Q: What is the target, and where does the binder sit on it?

A: It is an ArsR-type helix-turn-helix protein from Bacillota, or possibly one domain of it. The binder, an antibody Fv, is modelled against a site made mostly of helices and loops.

Q: Here is the target: MEIVDVLKALADETRVRILNLLHREPLCVCDLETVLRISQSNASRHVTKLKTAKLLIGEKQAQWVYYRVDEKTLEQYSFLKELLAREISNHPKCRMDVERLKKYRDSGGNCEHMVKITDD

And here is the starting design: VH: QVQLVQSGAEVKKPGASVKVSCKGSGYTFTKYVLHWVRQAPGQRLEWIGEINPKRGIAYYNQKFKGRVTLTVDISASTAYMELSSLRSEDTAVYYCARPLGPNVDLRDLDVWGQGTLVTVSS VL: DVVMTQSPLSLPVTPGEPASISCRSSQSLVDFFGDQYLNWYLQKPGQSPQLLIYGASNRLSGVPDRFSGSGSGTDFTLKISRVEAEDVGVYYCMQPLDDPYTFGQGTKVEIK

Co-folded model of the target and the binder:
Amino acid sequence: MEIVDVLKALADETRVRILNLLHREPLCVCDLETVLRISQSNASRHVTKLKTAKLLIGEKQAQWVYYRVDEKTLEQYSFLKELLAREISNHPKCRMDVERLKKYRDSGGNCEHMVKITDD
Amino acid sequence: QVQLVQSGAEVKKPGASVKVSCKGSGYTFTKYVLHWVRQAPGQRLEWIGEINPKRGIAYYNQKFKGRVTLTVDISASTAYMELSSLRSEDTAVYYCARPLGPNVDLRDLDVWGQGTLVTVSS
Amino acid sequence: DVVMTQSPLSLPVTPGEPASISCRSSQSLVDFFGDQYLNWYLQKPGQSPQLLIYGASNRLSGVPDRFSGSGSGTDFTLKISRVEAEDVGVYYCMQPLDDPYTFGQGTKVEIK
């Protein structure tokens, strides 16, 4: 039952944080590592779980795979749009993640030019 | 054949630094995350961190933050672990390890180096 | 950090008899998909650790079928159906779920 797989994929704090960031813009695993401050091994595992639930799609651009939210899944399960737009985006940890993403991008960070970000 | 070959044993004084090397062969070095693990005498294994060799980007166990630096030299297919401000409790065998495959869980450590004994004594 | 607790810490065995090693985690290692994040390693005397079991129950290629793993949430077991002389060493469980990855204390298996 596909909706149950979606709900299971959402039942994890790290995956909710990943989904929130990817709803805003496409990111590679290295971007997620830096912004979320998790290991590459951890990020890759969570991305795979989200892909298997059809919440993410990956697209290879040059030498990197960029992930984004699967819009077909958002259209199929309209509650996901509401969850992302209102509940998840307002969570304090998710707001901090978005602030870190902004600092990362403002510092020139991307998959080709990794930068460190501080919360100072 | 897939191998991880580490540098030889070292004896250090407290407060010094040590740099252990780990050379990979028999596989595409940049496709596998490389992990570092240590084992003090009679103690359990302890994860130090991991490095993406292609990016040179590392993630550390917080217990070692500020004292450990992981680096790679892609052209030599070699990874390095440097531990600074050594203490007697840092006496251990230090291992590098890589996961089973690039398409499987990156935490299932399959190939291990032979280990490098680092002894910290006055 | 996830605490991994093994029992027994020492396990003298007679060759040809079964052995069983328990590992408990301070938090669940099972996700909602039913995947279990528990590995078993054997460190033979004077050697580096070697992976035996991943995902609680999946034997690595080349590991004899006398080794089997099982588990439920926080309780995991490694069984050796018939211990052989080459099976001596220290067995470690390890959780690869949460950073930092953590190991149990080890169980020393030796021939009595």

How are the variants judged?

A: Each is compared with the working design, the best so far. Structures and binding changes alike are computed, with nothing measured at the bench. Numbering runs sequentially along each chain, not by an antibody scheme.

Q: The first step is light-chain Asp31→Gln and Phe32→Gln, in CDR-L1. Asp31 forms a salt bridge with target Lys49, and Phe32 rests against target Lys8 and Ala11. What's the predicted effect on binding?

A: Strongly negative, so the starting design stays. No reliable pose emerges to show new contacts. Losing the charge pair may contribute, but the two edits cannot be separated.

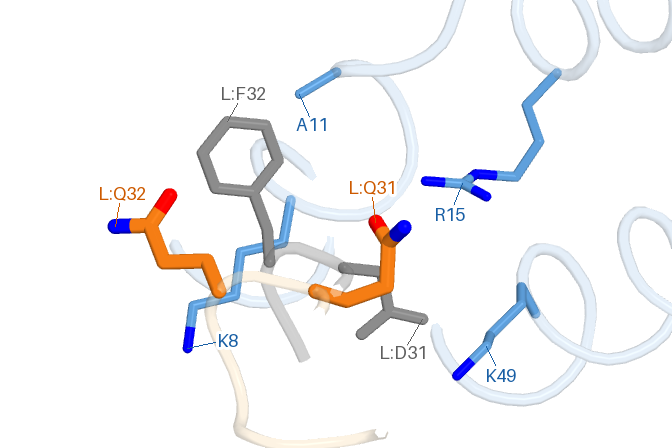
Light-chain Asp31→Gln and Phe32→Gln are overlaid on the earlier pose, old side chains gray and new ones orange, with target Lys8, Ala11, Arg15 and Lys49 in blue. Dashes in these pictures mark polar contacts in a single prediction; the discussion ignores those that don't recur across predictions.

Q: Heavy-chain Tyr59, in CDR-H2, lies against target Ile38 and Ser39. How does Tyr59→Trp affect affinity, together with light-chain Phe32→Met beside target Lys8 and Ala11?

A: No discernible effect is predicted, and neither is kept. Both new residues retain the old contacts, and the tryptophan also reaches target Arg37. Elsewhere, heavy-chain Asp105 gains a salt bridge to target Arg45 while light-chain Asp99 loses its hydrogen bonds to target Ser39, so gains and losses may cancel.

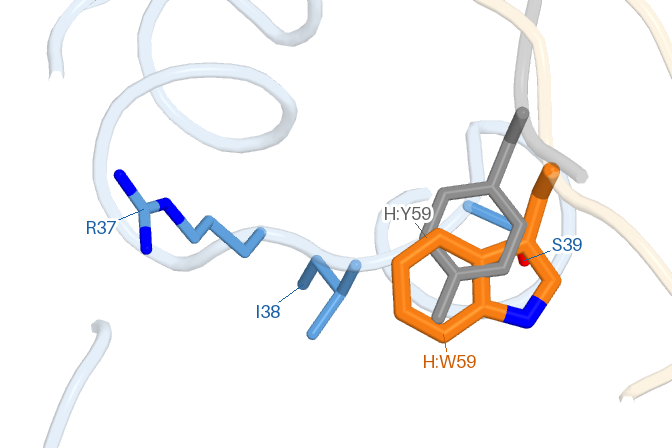
Heavy-chain Tyr59→Trp is shown with target Arg37, Ile38 and Ser39.

Q: Heavy-chain Asn52 hydrogen-bonds to target Gln40, and light-chain Asp35 pairs with target Lys49. Do Asn52→Met and Asp35→Arg reduce binding?

A: Yes, predicted binding falls sharply, with no dependable pose, and both are dropped. Methionine cannot replace the amide's hydrogen bond, and arginine would face a lysine of like charge. Either could be responsible.

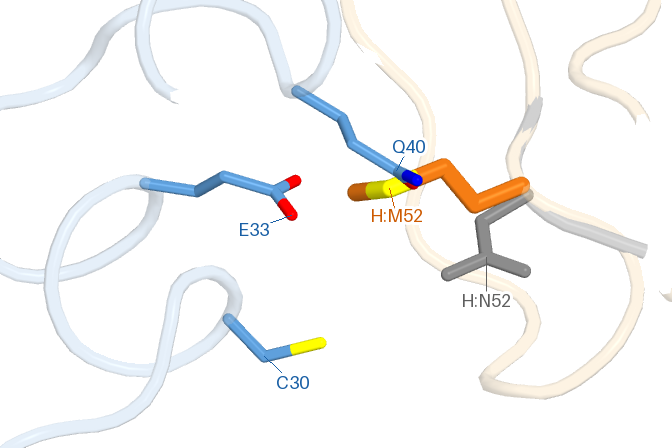
Heavy-chain Asn52→Met is overlaid on the earlier pose near target Cys30, Glu33 and Gln40.

Q: Heavy-chain Arg107, in CDR-H3, touches target Ser41 and the similarly charged Arg45. What would Arg107→Thr do to complex formation?

A: It is predicted to leave it about the same, so arginine stays. Threonine only grazes target Ser41. Relief from charge repulsion may offset the lost packing.

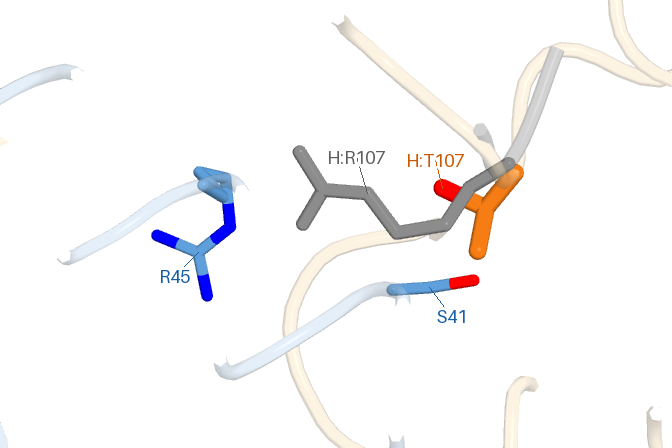
Heavy-chain Arg107→Thr is shown with target Ser41 and Arg45.

Q: Heavy-chain Val33, in CDR-H1, contacts target Gln40, and heavy-chain Ile57, in CDR-H2, contacts target Met114. Do Val33→Leu and Ile57→Asn loosen the binder's hold?

A: No, the predicted hold becomes firmer, and both enter the working design. Leucine spans target Gln40 and Ser41, while asparagine stays against target Met114 and hydrogen-bonds to target Glu33. Light-chain Tyr101 also gains a hydrogen bond to target Ser41. Longer reach and a new polar partner may both help, though neither edit is tested alone.

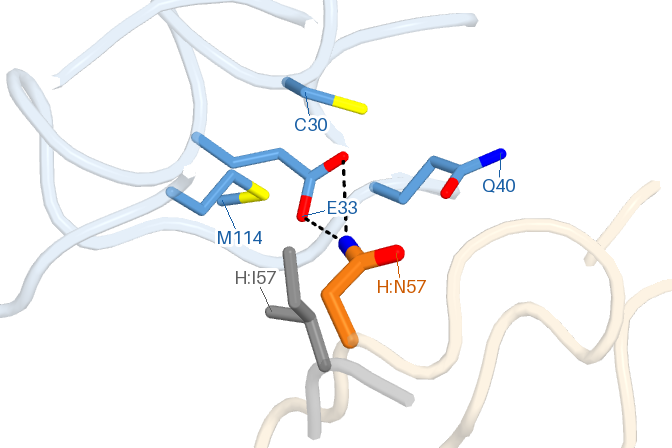
Heavy-chain Ile57→Asn is shown with target Cys30, Glu33, Gln40 and Met114.

Q: In CDR-L1, light-chain Phe32 still meets target Lys8 and Ala11, and light-chain Tyr37 lies against target Arg45. Would Phe32→Tyr with Tyr37→Arg make a stronger or weaker binder?

A: Much weaker in the prediction, so neither is carried forward. The complex is too uncertain to read contacts from. Placing an arginine against target Arg45 is a plausible cause, but the added hydroxyl at light-chain position 32 could also matter.

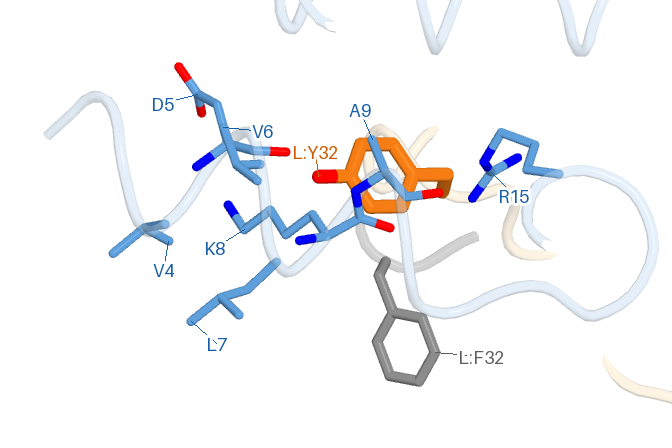
Light-chain Phe32→Tyr is overlaid on the earlier pose near target Lys8, Ala9 and Arg15.

Q: The next step pairs heavy-chain Glu50→Asp with light-chain Phe33→Tyr. Glu50, in CDR-H2, touches target Ser39 and hydrogen-bonds to the target's Gln40 and Ser41 backbone and Ser41 side chain. Phe33 contacts target Lys8, Ala9 and Lys49. What's the effect on binding?

A: Strongly negative, as computed, and both are discarded. There is no trustworthy pose. The shorter aspartate may fail to reach its hydrogen-bond partners, although the tyrosine's share is unknown.

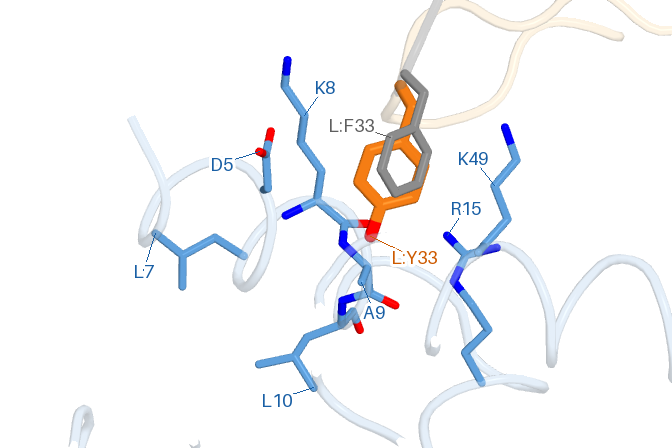
Light-chain Phe33→Tyr is overlaid on the earlier pose near target Lys8, Ala9, Arg15 and Lys49.

Q: How does heavy-chain Glu50→Thr alone, at that same contact with target Ser39 to Ser41, affect affinity?

A: Predicted affinity decreases greatly, again without a reliable pose, so glutamate stays. This single edit shows that the position matters. Together with the aspartate variant, it suggests that bonding to this stretch takes a carboxylate with glutamate's reach.

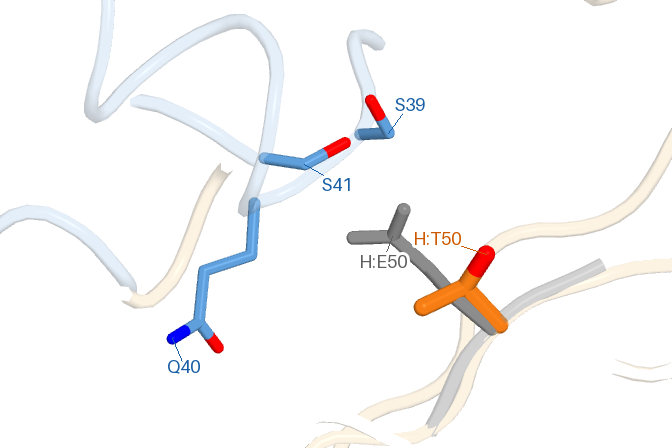
Heavy-chain Glu50→Thr is overlaid on the earlier pose beside target Ser39, Gln40 and Ser41.

Q: Light-chain Phe32→Ser removes the ring resting on target Lys8 and Ala11. Does it reduce binding?

A: No, it increases predicted binding and joins the working design. Serine still touches target Lys8, and hydrogen-bonds to that residue's backbone and to target Arg15. Elsewhere, heavy-chain Arg107 gains a hydrogen bond to target Ser39, and light-chain Tyr101 loses its bond to target Ser41. A small hydroxyl side chain probably satisfies polar groups that the ring could not.

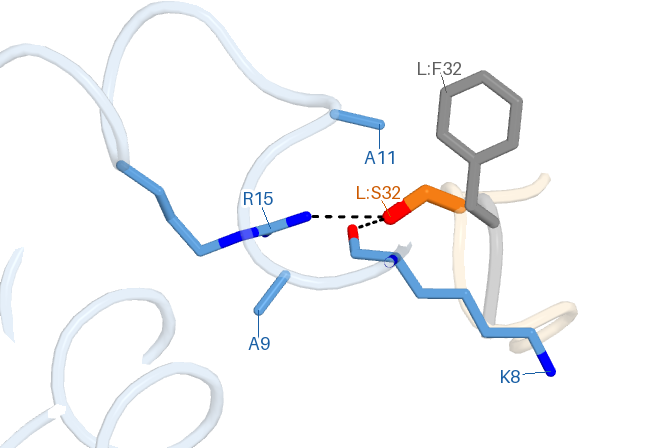
Light-chain Phe32→Ser is shown with target Lys8, Ala9, Ala11 and Arg15.

Q: Light-chain Pro96, in CDR-L3, has no consistent contact with the target. What is predicted for complex formation with Pro96→Thr?

A: It is expected to be essentially unaffected, and proline stays. Threonine makes no lasting contact either. Light-chain Tyr101 picks up hydrogen bonds to target Ser39 and Ser41, but they bring no evident benefit.

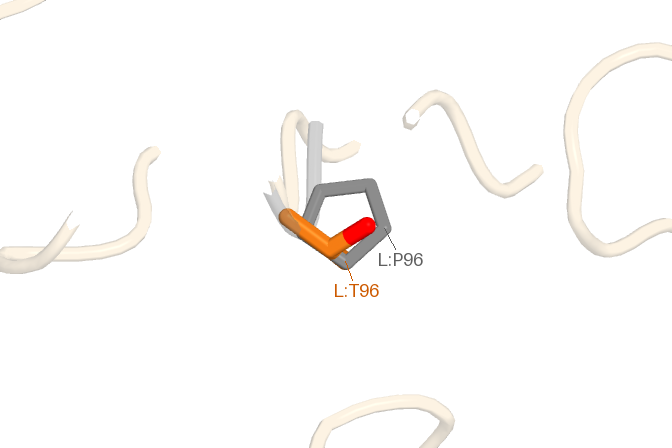
Light-chain Pro96→Thr is shown with no target residue near enough to draw.

Q: Light-chain Phe33 sits against target Lys8, Ala9 and Lys49, while light-chain Tyr101, in CDR-L3, has no stable target contact in the working design. Do Phe33→Asp and Tyr101→Leu loosen the hold?

A: No, the modelled hold becomes firmer, and both are kept. The aspartate forms a salt bridge with target Lys49, and the leucine makes no persistent contact. Light-chain Asp31 switches from target Lys49 to salt bridges with target Arg15 and Arg45, despite coming near the like charge of target Asp12. Better charge matching across this basic patch is a likely reason, but an indirect contribution from the leucine cannot be excluded.

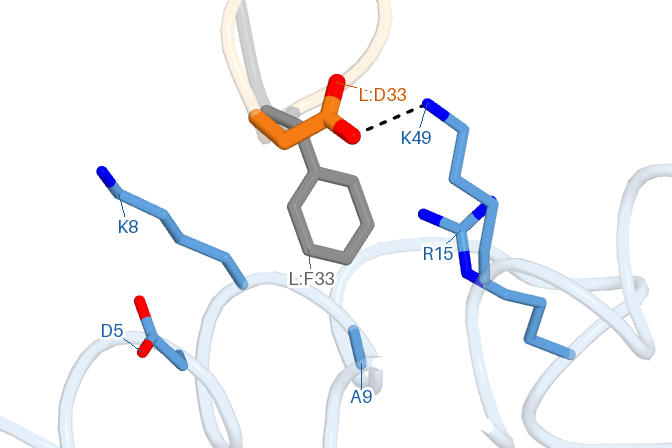
Light-chain Phe33→Asp is shown with target Lys8, Ala9, Arg15 and Lys49.

Q: In CDR-L3, light-chain Leu97 brushes target Asn42 and Arg45. Light-chain Asp99 hydrogen-bonds to target Asn42 and to both backbone and side chain of target Ser39. Would Leu97→Glu with Asp99→Asn give a stronger or weaker binder?

A: Weaker, by prediction, so the working design stands. The glutamate hydrogen-bonds to target Arg45 through its own backbone, without a salt bridge, and the asparagine keeps only the bond to the Ser39 side chain. Light-chain Asp31 also trades target Arg45 for Lys49. The thinner hydrogen-bond network may explain the decline, though either edit could contribute.

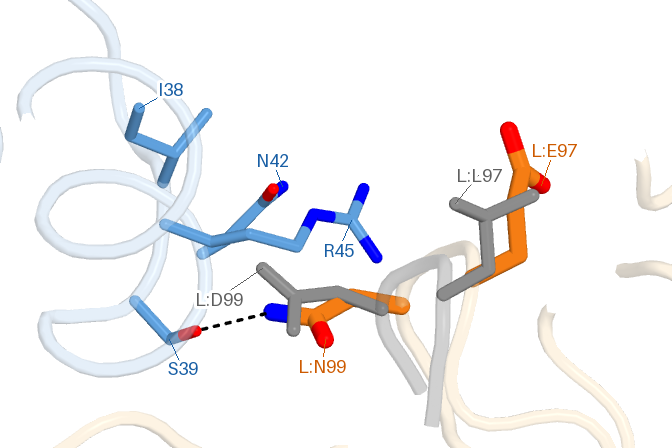
Light-chain Leu97→Glu and Asp99→Asn are shown with target Ile38, Ser39, Asn42 and Arg45.

Q: Light-chain Ser32 hydrogen-bonds to target Arg15 and the backbone of target Lys8. What's the effect of Ser32→Glu on binding?

A: Negative in the prediction, so serine stays. Glutamate forms a salt bridge with target Arg15 and touches Lys8, but loses the backbone bond. Light-chain Asp31 gives up target Arg15 and Arg45 and returns to Lys49. The added acid seems to compete with its neighbour for a partner.

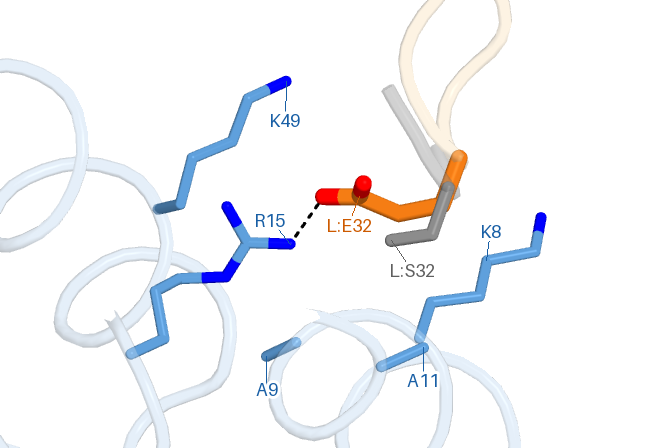
Light-chain Ser32→Glu is shown with target Lys8, Arg15 and Lys49.

Q: Light-chain Tyr37 lies against target Arg45 and now also hydrogen-bonds to target Lys49. How does Tyr37→Trp affect affinity?

A: Computed affinity decreases, and tyrosine is retained. Tryptophan keeps the contact with target Arg45 but not the bond to Lys49, which suggests that the hydroxyl is worth more here than a larger ring.

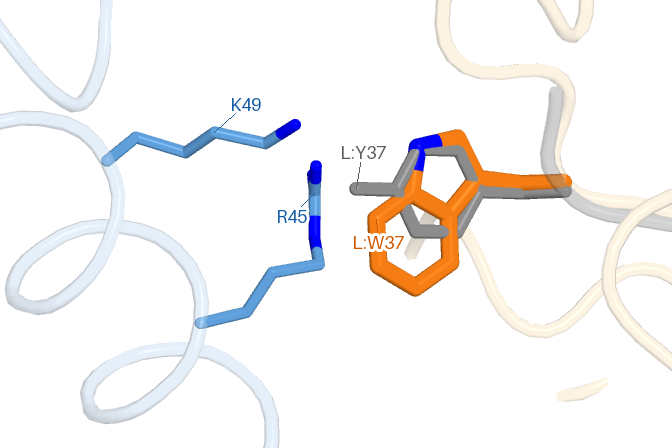
Light-chain Tyr37→Trp is shown with target Arg45 and Lys49.

Q: Which design ranks highest overall?

A: The one carrying heavy-chain Val33→Leu and Ile57→Asn with light-chain Phe32→Ser, Phe33→Asp and Tyr101→Leu. It is predicted to bind far better than the start, with a confidently modelled interface.

Its sequence is: VH: QVQLVQSGAEVKKPGASVKVSCKGSGYTFTKYLLHWVRQAPGQRLEWIGEINPKRGNAYYNQKFKGRVTLTVDISASTAYMELSSLRSEDTAVYYCARPLGPNVDLRDLDVWGQGTLVTVSS VL: DVVMTQSPLSLPVTPGEPASISCRSSQSLVDSDGDQYLNWYLQKPGQSPQLLIYGASNRLSGVPDRFSGSGSGTDFTLKISRVEAEDVGVYYCMQPLDDPLTFGQGTKVEIK

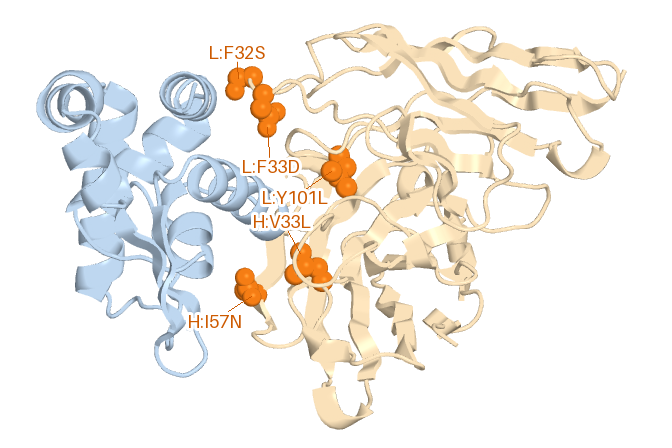
The whole complex is shown with the target pale blue, the binder pale orange and the side chains that differ from the start as orange spheres.

Q: So what does this target want from a binder?

A: Along target Ser39 to Asn42, the predictions favor well-placed hydrogen bonds. Heavy-chain Glu50 has the clearest support, while the case for heavy-chain Asn52 and light-chain Asp99 rests on contacts and paired edits. Nearby, heavy-chain Leu33 and Asn57 are favored as a pair, one packing against target Ser41 and the other bonding to target Glu33.

Facing target Arg15, Arg45 and Lys49, they favor aspartates at light-chain positions 31, 33 and 35, a small hydrogen-bonding serine at 32, and tyrosine's ring and hydroxyl at 37. Heavy-chain positions 59 and 107 and light-chain position 96 tolerate the alternatives tried.

The predictions argue against shortening heavy-chain Glu50, enlarging light-chain Tyr37 and, on the evidence of paired edits, pointing arginines at the basic patch. Even an extra acid is disfavored at light-chain position 32, where it appears to take a partner from its neighbour.